Nanobody against Bursaphelenchus major sperm protein: interface notes

Target, major sperm protein from Bursaphelenchus (possibly one domain of it): MPVTLEPHEERRGSIYALSNSSSYSNLAETFNLHTEILPNKPHEPTFKLGLEPIDGACFRIDQNHSEPAHIRIFLENNTDQRQTFKIKTTLTEKLRAKPPLGIIEPHSELSIRISYNAKEIPDGLHYIAIYHIKLTDQTDEELKDLREFWKKNPNFDGVRRIVLNFEIDFADE
Binder, the starting nanobody (VHH): QVQLQESGGGLVQPGGSLRLSCAASGTDIEGSPFGWYRQAPGKERELVASIFTSGSLNYAESVEGRFTISRDNVKNTLYLQMNSLKPEDTAMYYCRDKQRDSWGQGTQVTVSS

In silico complex, binder last:
């Protein structure tokens, strides 16, 4: 069952009550807007999974058609342990991820489709953040509801932030 | 059309080395993420190593420190250097163009005394 990104996550004071927070806006200017990866915040653990925007991290918006723009994110679990992940974004009402959270078996991979439903280029700096937690001795019951699992286990094992870019696509011509 | 052809497999003693090659045509080896996968008898295919378009590398924990993925952009060829081979490395090895989801036919690696 697909799970959409919660539109109110930024308003709940989560670890990322972010709508282009001023600290990340300043960092983006410092790191050149061509950089697809934002640095971790102080004390955040290094991301340990493989991650690649397969088609690039740029939504190509077709203003002549109703279909959303899509990108694909390739997420790899190269570890010997199961990993759970979740995705958060600065564009909560305009982005959908499929799947937005899940489990990746050892030595396995997953393709995540991110869809942008609006037809205008959004203002400011936007990104997705992908978090993971290594699963060791968790029971099937503990993992039955991953949203609850993540609420109970706030100490994630890694995070990576990918800057999202947006362009008007004229390729139909 | 993407075509991927693996070579370099064979029979080797434990502790030995092999280098696998994956010659690519119809795709640029540096323009797409590529990976090596393996499938042992009775098991599911599993990821061994990846090289991303950025040049970043990712390895399965079971092979880290022993295997090295690389590419030669002039020859348009992906490589997997396998050192300190163990019997559990026995499998059919495949290369894959991840962007196009294209697979080679595989090359057999057998590690046995």
């Amino acid at each position: 069952m697909p799970v959409t990104l919660e539109p109110h996550e930024e308003r709940r004071g989560s670890i990322y009550a972010l709508s282009n927070s001023s600290s990340y806006s300043n960092l983006a200017e410092t790191f050149n807007l061509h950089t697809e990866i934002l640095p971790n915040k102080p004390h955040e653990p290094t991301f340990k999974l493989g991650l690649e925007p397969i088609d690039g991290a740029c939504f190509r918006i077709d203003q002549n058609h109703s279909e959303p723009a899509h990108i694909r994110i390739f997420l790899e679990n190269n570890t010997d342990q199961r990993q759970t992940f979740k995705i958060k974004t600065t564009l909560t009402e305009k982005l959908r991820a499929k799947p937005p959270l899940g489990i990746i078996e050892p030595h396995s991979e997953l393709s995540i489709r991110i869809s942008y439903n609006a037809k205008e280029i959004p203002d400011g700096l936007h990104y997705i953040a992908i978090y993971h937690i290594k699963l060791t001795d968790q029971t099937d019951e503990e993992l039955k509801d991953l949203r609850e699992f993540w609420k109970k286990n706030p100490n994630f094992d890694g995070v990576r932030r990918i800057v999202l870019n947006f362009e008007i696509d004229f390729a139909d011509e | 059309q993407v075509q991927l052809q693996e070579s370099g497999g064979g029979l080797v003693q434990p502790g030995g080395s092999l280098r696998l090659s994956c010659a690519a045509s119809g795709t640029d080896i540096e323009g797409s993420p590529f990976g090596w996968y393996r499938q042992a008898p009775g098991k599911e295919r599993e990821l061994v190593a990846s090289i991303f378009t950025s040049g970043s590398l990712n390895y399965a924990e079971s092979v880290e420190g022993r295997f090295t993925i690389s590419r030669d952009n002039v020859k348009n060829t992906l490589y997997l250097q396998m050192n300190s081979l163990k019997p559990e490395d026995t499998a059919m090895y495949y290369c894959r163009d991840k962007q196009r989801d294209s697979w080679g036919q595989g090359t057999q690696v057998t590690v046995s005394s």

Residues are numbered sequentially along each chain as shown, so nanobody positions may differ from antibody numbering schemes. The binder sits on a face of the target built mostly from strands, with G50, L51, E52, R72, F74, E76, H107, S108 and E109 in strands and I54, N78 and D80 in loops. Three glutamates (E52, E76, E109) make this surface acidic, while F74, L51 and I54 give it apolar patches. A good partner therefore has to satisfy charge and still find something greasy to rest on.

In the starting model, binder R96 and K98, both in CDR3, form salt bridges with target E109 and E76. Binder S50, in CDR2, hydrogen-bonds to target E76, and its neighbour F52 lies over target G50, L51, E52 and E76. Binder T53 hydrogen-bonds to target E52, and N58 to target E76 and N78. P33, in CDR1, rests against target E52. From the framework, binder Y37 reaches target E109 and L47 pairs backbone to backbone with target H107. One feature looks awkward: binder E61 lies near target D80, and both are negative.

Nothing here was measured: the structures are computed, and each effect was judged from the score a structure prediction model gave the interface. Each trial is compared with the parent sequence, meaning the best design up to that point.

1. Trial 1 combined F52->N/T53->E, two neighbouring CDR2 positions. The modelled interaction got weaker, and the parent sequence stayed as it was. Before the change, F52 covered target G50, L51, E52 and E76, while T53 hydrogen-bonded to target E52. With both substitutions in place, the model no longer settled on a reliable arrangement, so no new contacts can be read. A likely factor is that E53 puts a negative charge beside the target's own E52, although the loss of the aromatic ring at 52 cannot be separated from it.

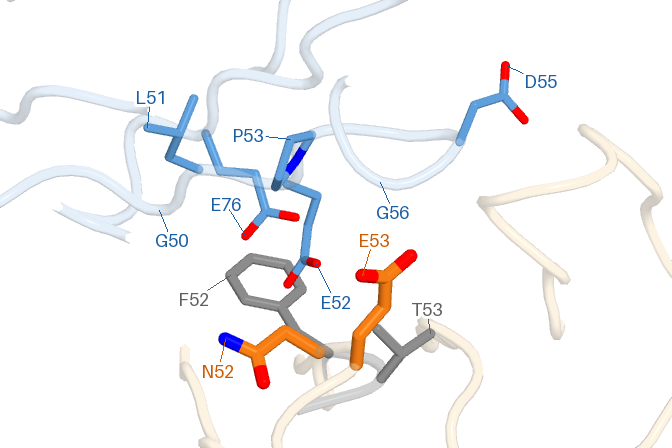
Close-up of F52->N/T53->E, with the old side chains in gray, the new ones in orange and target residues G50, L51, E52, P53, D55, G56 and E76 in blue. The close-ups each come from a single predicted structure, whose polar contacts are dashed; the description keeps to bonds found in a majority of the models.

2. Trial 2 made the single substitution Y59->Q, at the end of CDR2. The modelled interaction got stronger, and Q59 was carried forward. Y59 had only grazed target N78, whereas in the new model residue 59 hydrogen-bonds to N78 through its backbone. Since the glutamine side chain does not make that bond, its benefit is probably indirect, and the contacts do not show how it arises.

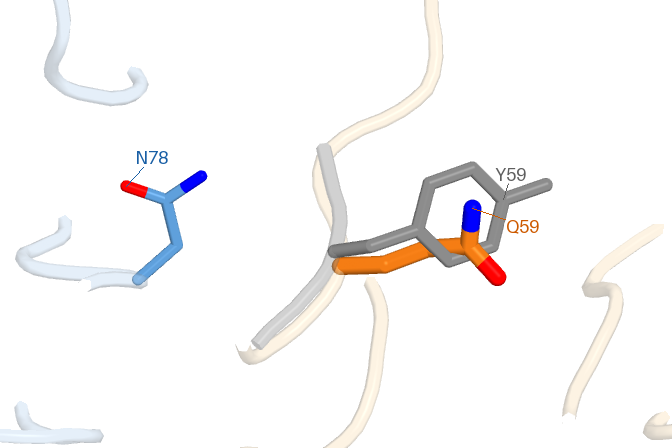
Close-up of Y59->Q beside target residue N78.

3. Trial 3 made the single substitution P33->Y, in CDR1. The modelled interaction got much stronger, and Y33 joined the parent sequence. P33 had touched only target E52. Y33 lies against target E52, F74 and E76 and also hydrogen-bonds to E76. Binder T53 gained packing against target E52, while K98 came away from target F74 and Q99 lost its hydrogen bond to the backbone of target I54. The gain probably reflects tyrosine's mixed character: an aromatic ring for F74 and a polar group for E76.

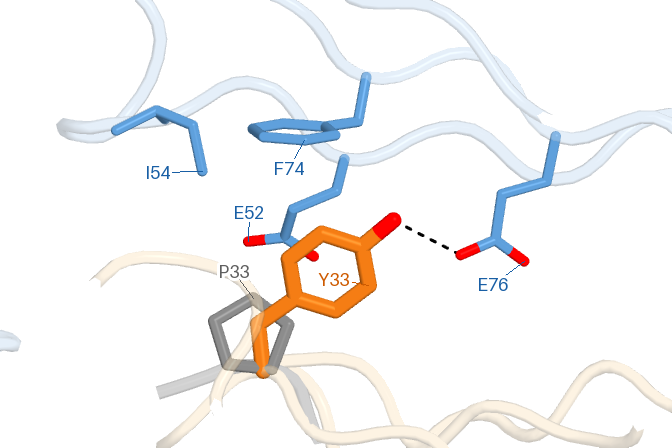
Close-up of P33->Y near target residues E52, I54, F74 and E76, with the old binder laid onto the new pose.

4. Trial 4 combined F52->L/R100->M, one position in CDR2 and one in CDR3. The modelled interaction got weaker, and both changes were dropped. F52 had been packed against target G50, E52 and E76, but L52 kept only E52. Position 100 had no steady contact with the target before or after. Elsewhere, binder N58 lost its hydrogen bond and packing with target N78, and K98 regained packing on target F74. Leucine is smaller than phenylalanine and has no ring, which probably explains the reduced coverage, though R100->M was never tested apart from it.

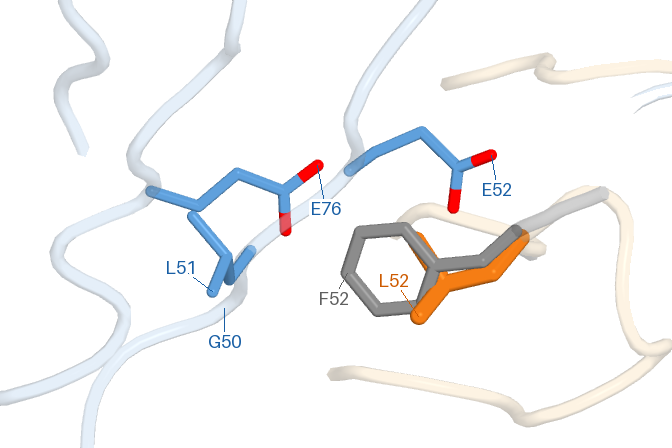
Close-up of F52->L near target residues G50, L51, E52 and E76.

5. Trial 5 made the single substitution G31->A, in CDR1. The modelled interaction was essentially unchanged, and the parent sequence kept G31. Neither glycine nor alanine made steady contact with the target. Adding one small methyl group where nothing is being touched would be expected to matter little.

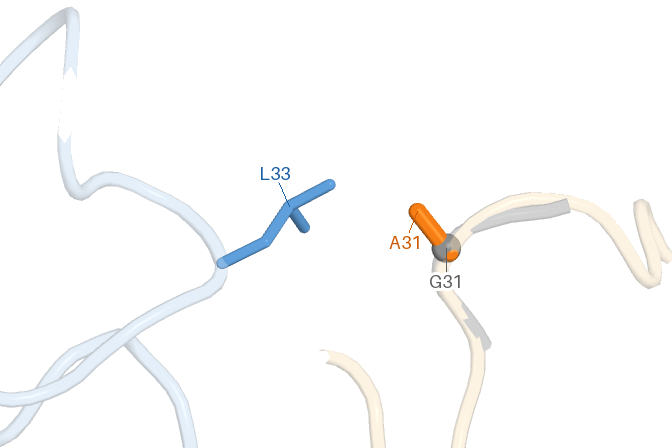
Close-up of G31->A with target residue L33.

6. Trial 6 combined Y33->L/F52->L, replacing two aromatic residues, one in CDR1 and one in CDR2. The modelled interaction got much weaker, and the parent sequence was kept. Y33 had packed on target E52, F74 and E76 with a hydrogen bond to E76, and F52 had covered target G50, E52 and E76. The double variant gave no dependable placement on the target. Leucine is apolar but has neither an aromatic ring nor a hydrogen-bonding group, so it probably cannot stand in for Y33. How the damage divides between the two positions is unknown.

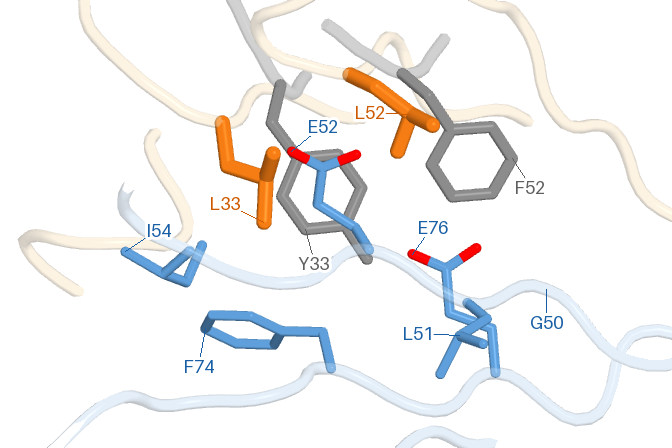
Close-up of Y33->L/F52->L near target residues G50, L51, E52, I54, F74 and E76.

7. Trial 7 combined Y33->F/S50->M, in CDR1 and CDR2. The modelled interaction got much weaker, and neither change was kept. In the parent sequence, Y33 and S50 both hydrogen-bonded to target E76. Phenylalanine keeps the ring of tyrosine but not its hydroxyl, and methionine is larger and far less polar than serine. The model lost confidence in where the binder sits, so the likeliest reading is that E76 was left without polar partners. The pair does not reveal which loss mattered more.

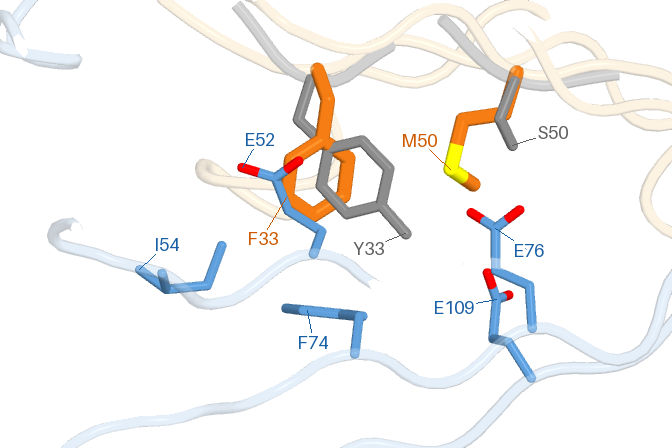
Close-up of Y33->F/S50->M near target residues E52, I54, F74, E76 and E109, with the variant laid onto the earlier design's pose.

8. Trial 8 combined Q59->F/K98->S, in CDR2 and CDR3. The modelled interaction got much weaker, and the parent sequence stood. K98 had formed salt bridges with target E76 and E109, whereas S98 only brushed target F74. F59 made a backbone hydrogen bond to target N78, where Q59 had by then been in slight contact. The whole pose shifted: binder Y37 lost its hydrogen bond and packing with target E109, and binder E46 lost its hydrogen bond to target H107. Serine is probably too small and uncharged to replace what lysine did there, but F59 may have contributed.

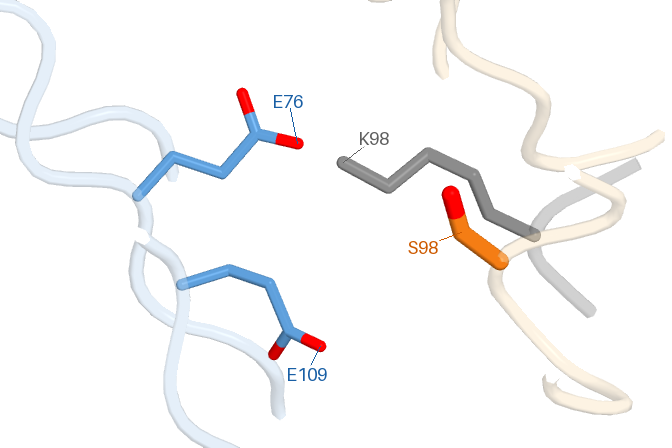
Close-up of K98->S near target residues E76 and E109.

9. Trial 9 combined T53->S/N58->S, both in CDR2. The modelled interaction got stronger, and the two serines became part of the parent sequence. S53 kept both the backbone and the side-chain hydrogen bonds to target E52, losing only the packing of T53. S58 likewise kept the hydrogen bonds of N58 to target E76 and N78 without its packing on N78. Binder K98 gained packing on target E109. Serine is small yet polar, which probably let it preserve the bonds with less bulk. The two substitutions were not tested apart, so neither can claim the gain.

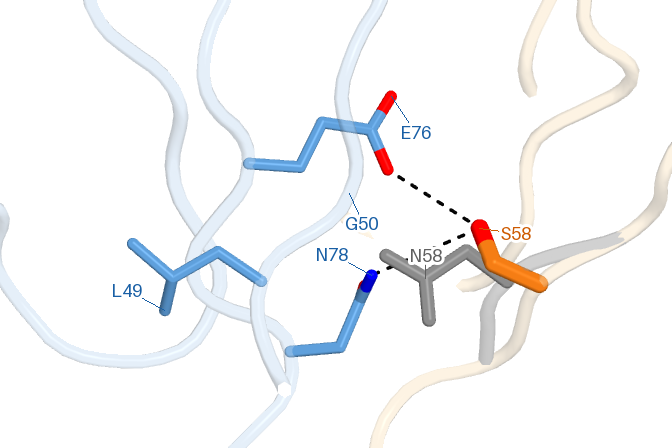
Close-up of N58->S near target residues L49, G50, E76 and N78.

10. Trial 10 made the single substitution S50->V, in CDR2. The modelled interaction got much weaker, and S50 was retained. S50 had hydrogen-bonded to target E76, while V50 packed on target H107 instead. Around it, binder Y37 lost packing on target E109, L47 lost packing on target E76, and S58 lost its hydrogen bond to E76. Valine's side chain cannot form hydrogen bonds, which probably left the charged E76 poorly satisfied. As the only change made, this substitution accounts for the whole predicted loss.

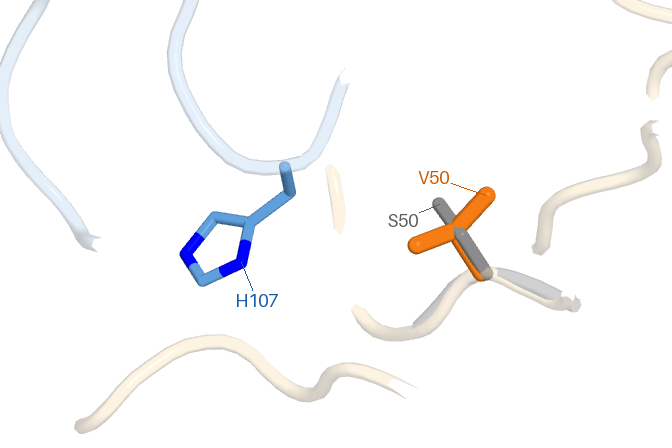
Close-up of S50->V near target residue H107, with the old binder laid onto the new pose.

11. Trial 11 combined G31->N/K98->P, in CDR1 and CDR3. The modelled interaction got stronger, and both changes were carried forward. K98 had held salt bridges with target E76 and E109. P98 gave those up and packed on target F74 and E109. N31 made no steady contact, and G31 before it had only skimmed target N32. Binder E46 gained packing on target H107 and L47 on target N78, while Y37 lost packing on target E109 and F52 let go of target L51 and E52. Proline's apolar surface probably suits F74, but the contacts do not settle why this outweighed two salt bridges, and N31 was not tested separately.

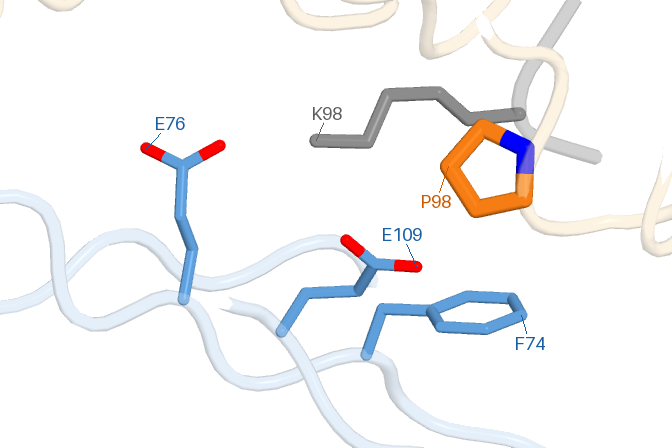
Close-up of K98->P near target residues F74, E76 and E109.

12. Trial 12 combined S50->K/R96->Y, in CDR2 and CDR3. The modelled interaction got much weaker, and the parent sequence was unchanged. S50 had its hydrogen bond to target E76, and R96 its salt bridge with target E109. The variant had no trustworthy pose, so whether K50 found an acidic partner cannot be said. Tyrosine carries no positive charge to pair with E109, a probable part of the loss, but the bulkier residue at 50 is an equally open explanation.

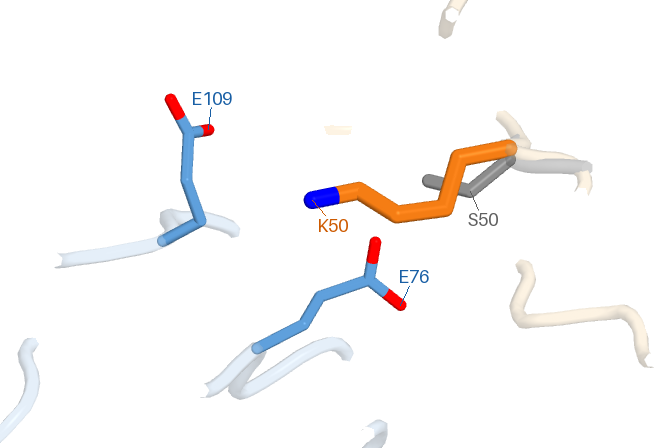
Close-up of S50->K near target residues E76 and E109, with the variant laid onto the earlier design's pose.

13. Trial 13 combined S50->L/G55->F, both in CDR2. The modelled interaction got much weaker, and both substitutions were rejected. S50 had been hydrogen-bonded to target E76, while G55 had made no steady contact. The prediction did not commit to a position for the variant. Leucine cannot supply the hydrogen bond to E76, which probably hurt. The large ring introduced at 55 may have added to the harm.

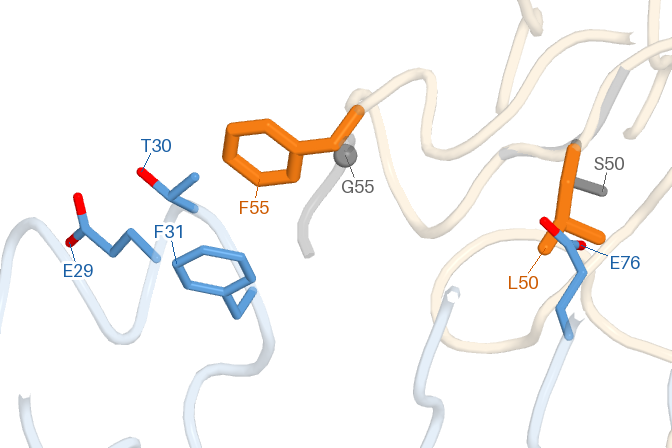
Close-up of S50->L/G55->F near target residues E29, T30, F31 and E76, with the variant laid onto the earlier design's pose.

14. Trial 14 made the single substitution S54->D, in CDR2. The modelled interaction held level, and S54 stayed. Neither serine nor aspartate touched the target steadily. The added negative charge probably lies too far from the interface's main contacts to count for much.

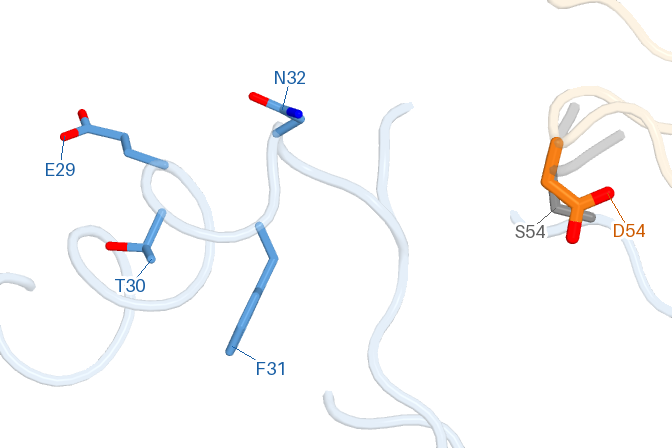
Close-up of S54->D near target residues E29, T30, F31 and N32.

15. Trial 15 combined Y33->G/G55->R, in CDR1 and CDR2. The modelled interaction got much weaker, and the parent sequence was kept. Y33 had packed on target E52, F74 and E76 and hydrogen-bonded to E76, while G55 had no steady contact. No reliable pose emerged for the variant. Glycine has no side chain with which to replace any of tyrosine's contacts, a probable cause, though the long, charged R55 could also have interfered.

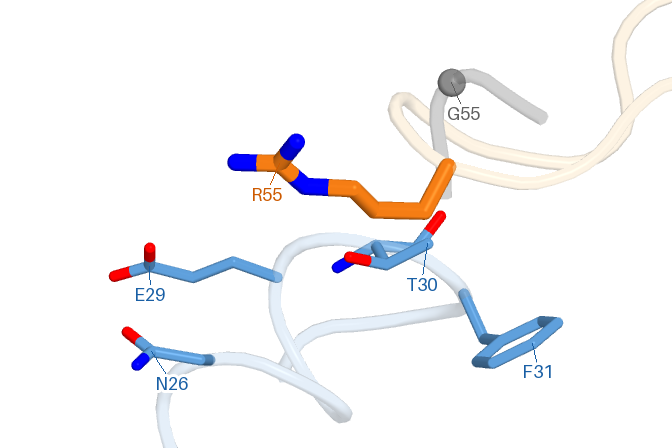
Close-up of G55->R near target residues N26, E29, T30 and F31, with the variant laid onto the earlier design's pose.

The overall best was the sequence carried forward from trial 11, with a predicted interaction much stronger than that of the starting nanobody and a confidently modelled interface.

Final binder: QVQLQESGGGLVQPGGSLRLSCAASGTDIENSYFGWYRQAPGKERELVASIFSSGSLSQAESVEGRFTISRDNVKNTLYLQMNSLKPEDTAMYYCRDPQRDSWGQGTQVTVSS

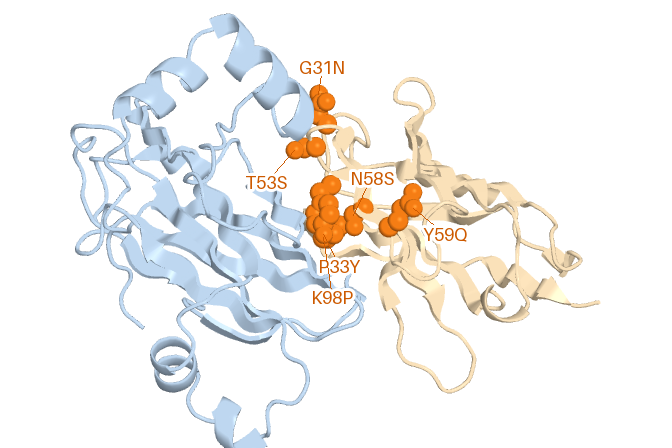
The whole final complex, with the target in pale blue, the binder in pale orange and the side chains that differ from the start as orange spheres.

What this target wants from a binder, as far as the predictions go, is polar groups placed against its glutamates and an aromatic or apolar surface beside them. Position 33 favors tyrosine, which serves target F74 and E76 together. It beat proline on its own, and leucine, phenylalanine and glycine all appeared in much weaker variants, each alongside a second change. Position 50 favors a small, polar serine facing E76. Valine alone was much worse there, and methionine, lysine and leucine fared no better in combinations. Position 52 favors phenylalanine over G50 and E76, with asparagine and leucine both found in weaker pairs.

Serines at 53 and 58 are favored as a pair, keeping hydrogen bonds to E52, E76 and N78. Glutamate at 53 is best avoided, given the nearby E52, though it was tried only with F52->N. At 59, glutamine improved on tyrosine. Arginine at 96 is worth keeping for its salt bridge with E109, on evidence from one double variant. Position 98 tolerates the loss of its positive charge if the replacement still packs well: proline came with a gain and serine with a large loss, each in a pair.

Positions 31 and 54 make little contact, and the single changes there had almost no effect. Large residues at 55 appeared only in failed pairs, so they remain suspect rather than excluded. Binder E61, close to target D80, was never varied, and a neutral or positive residue there is an untested idea.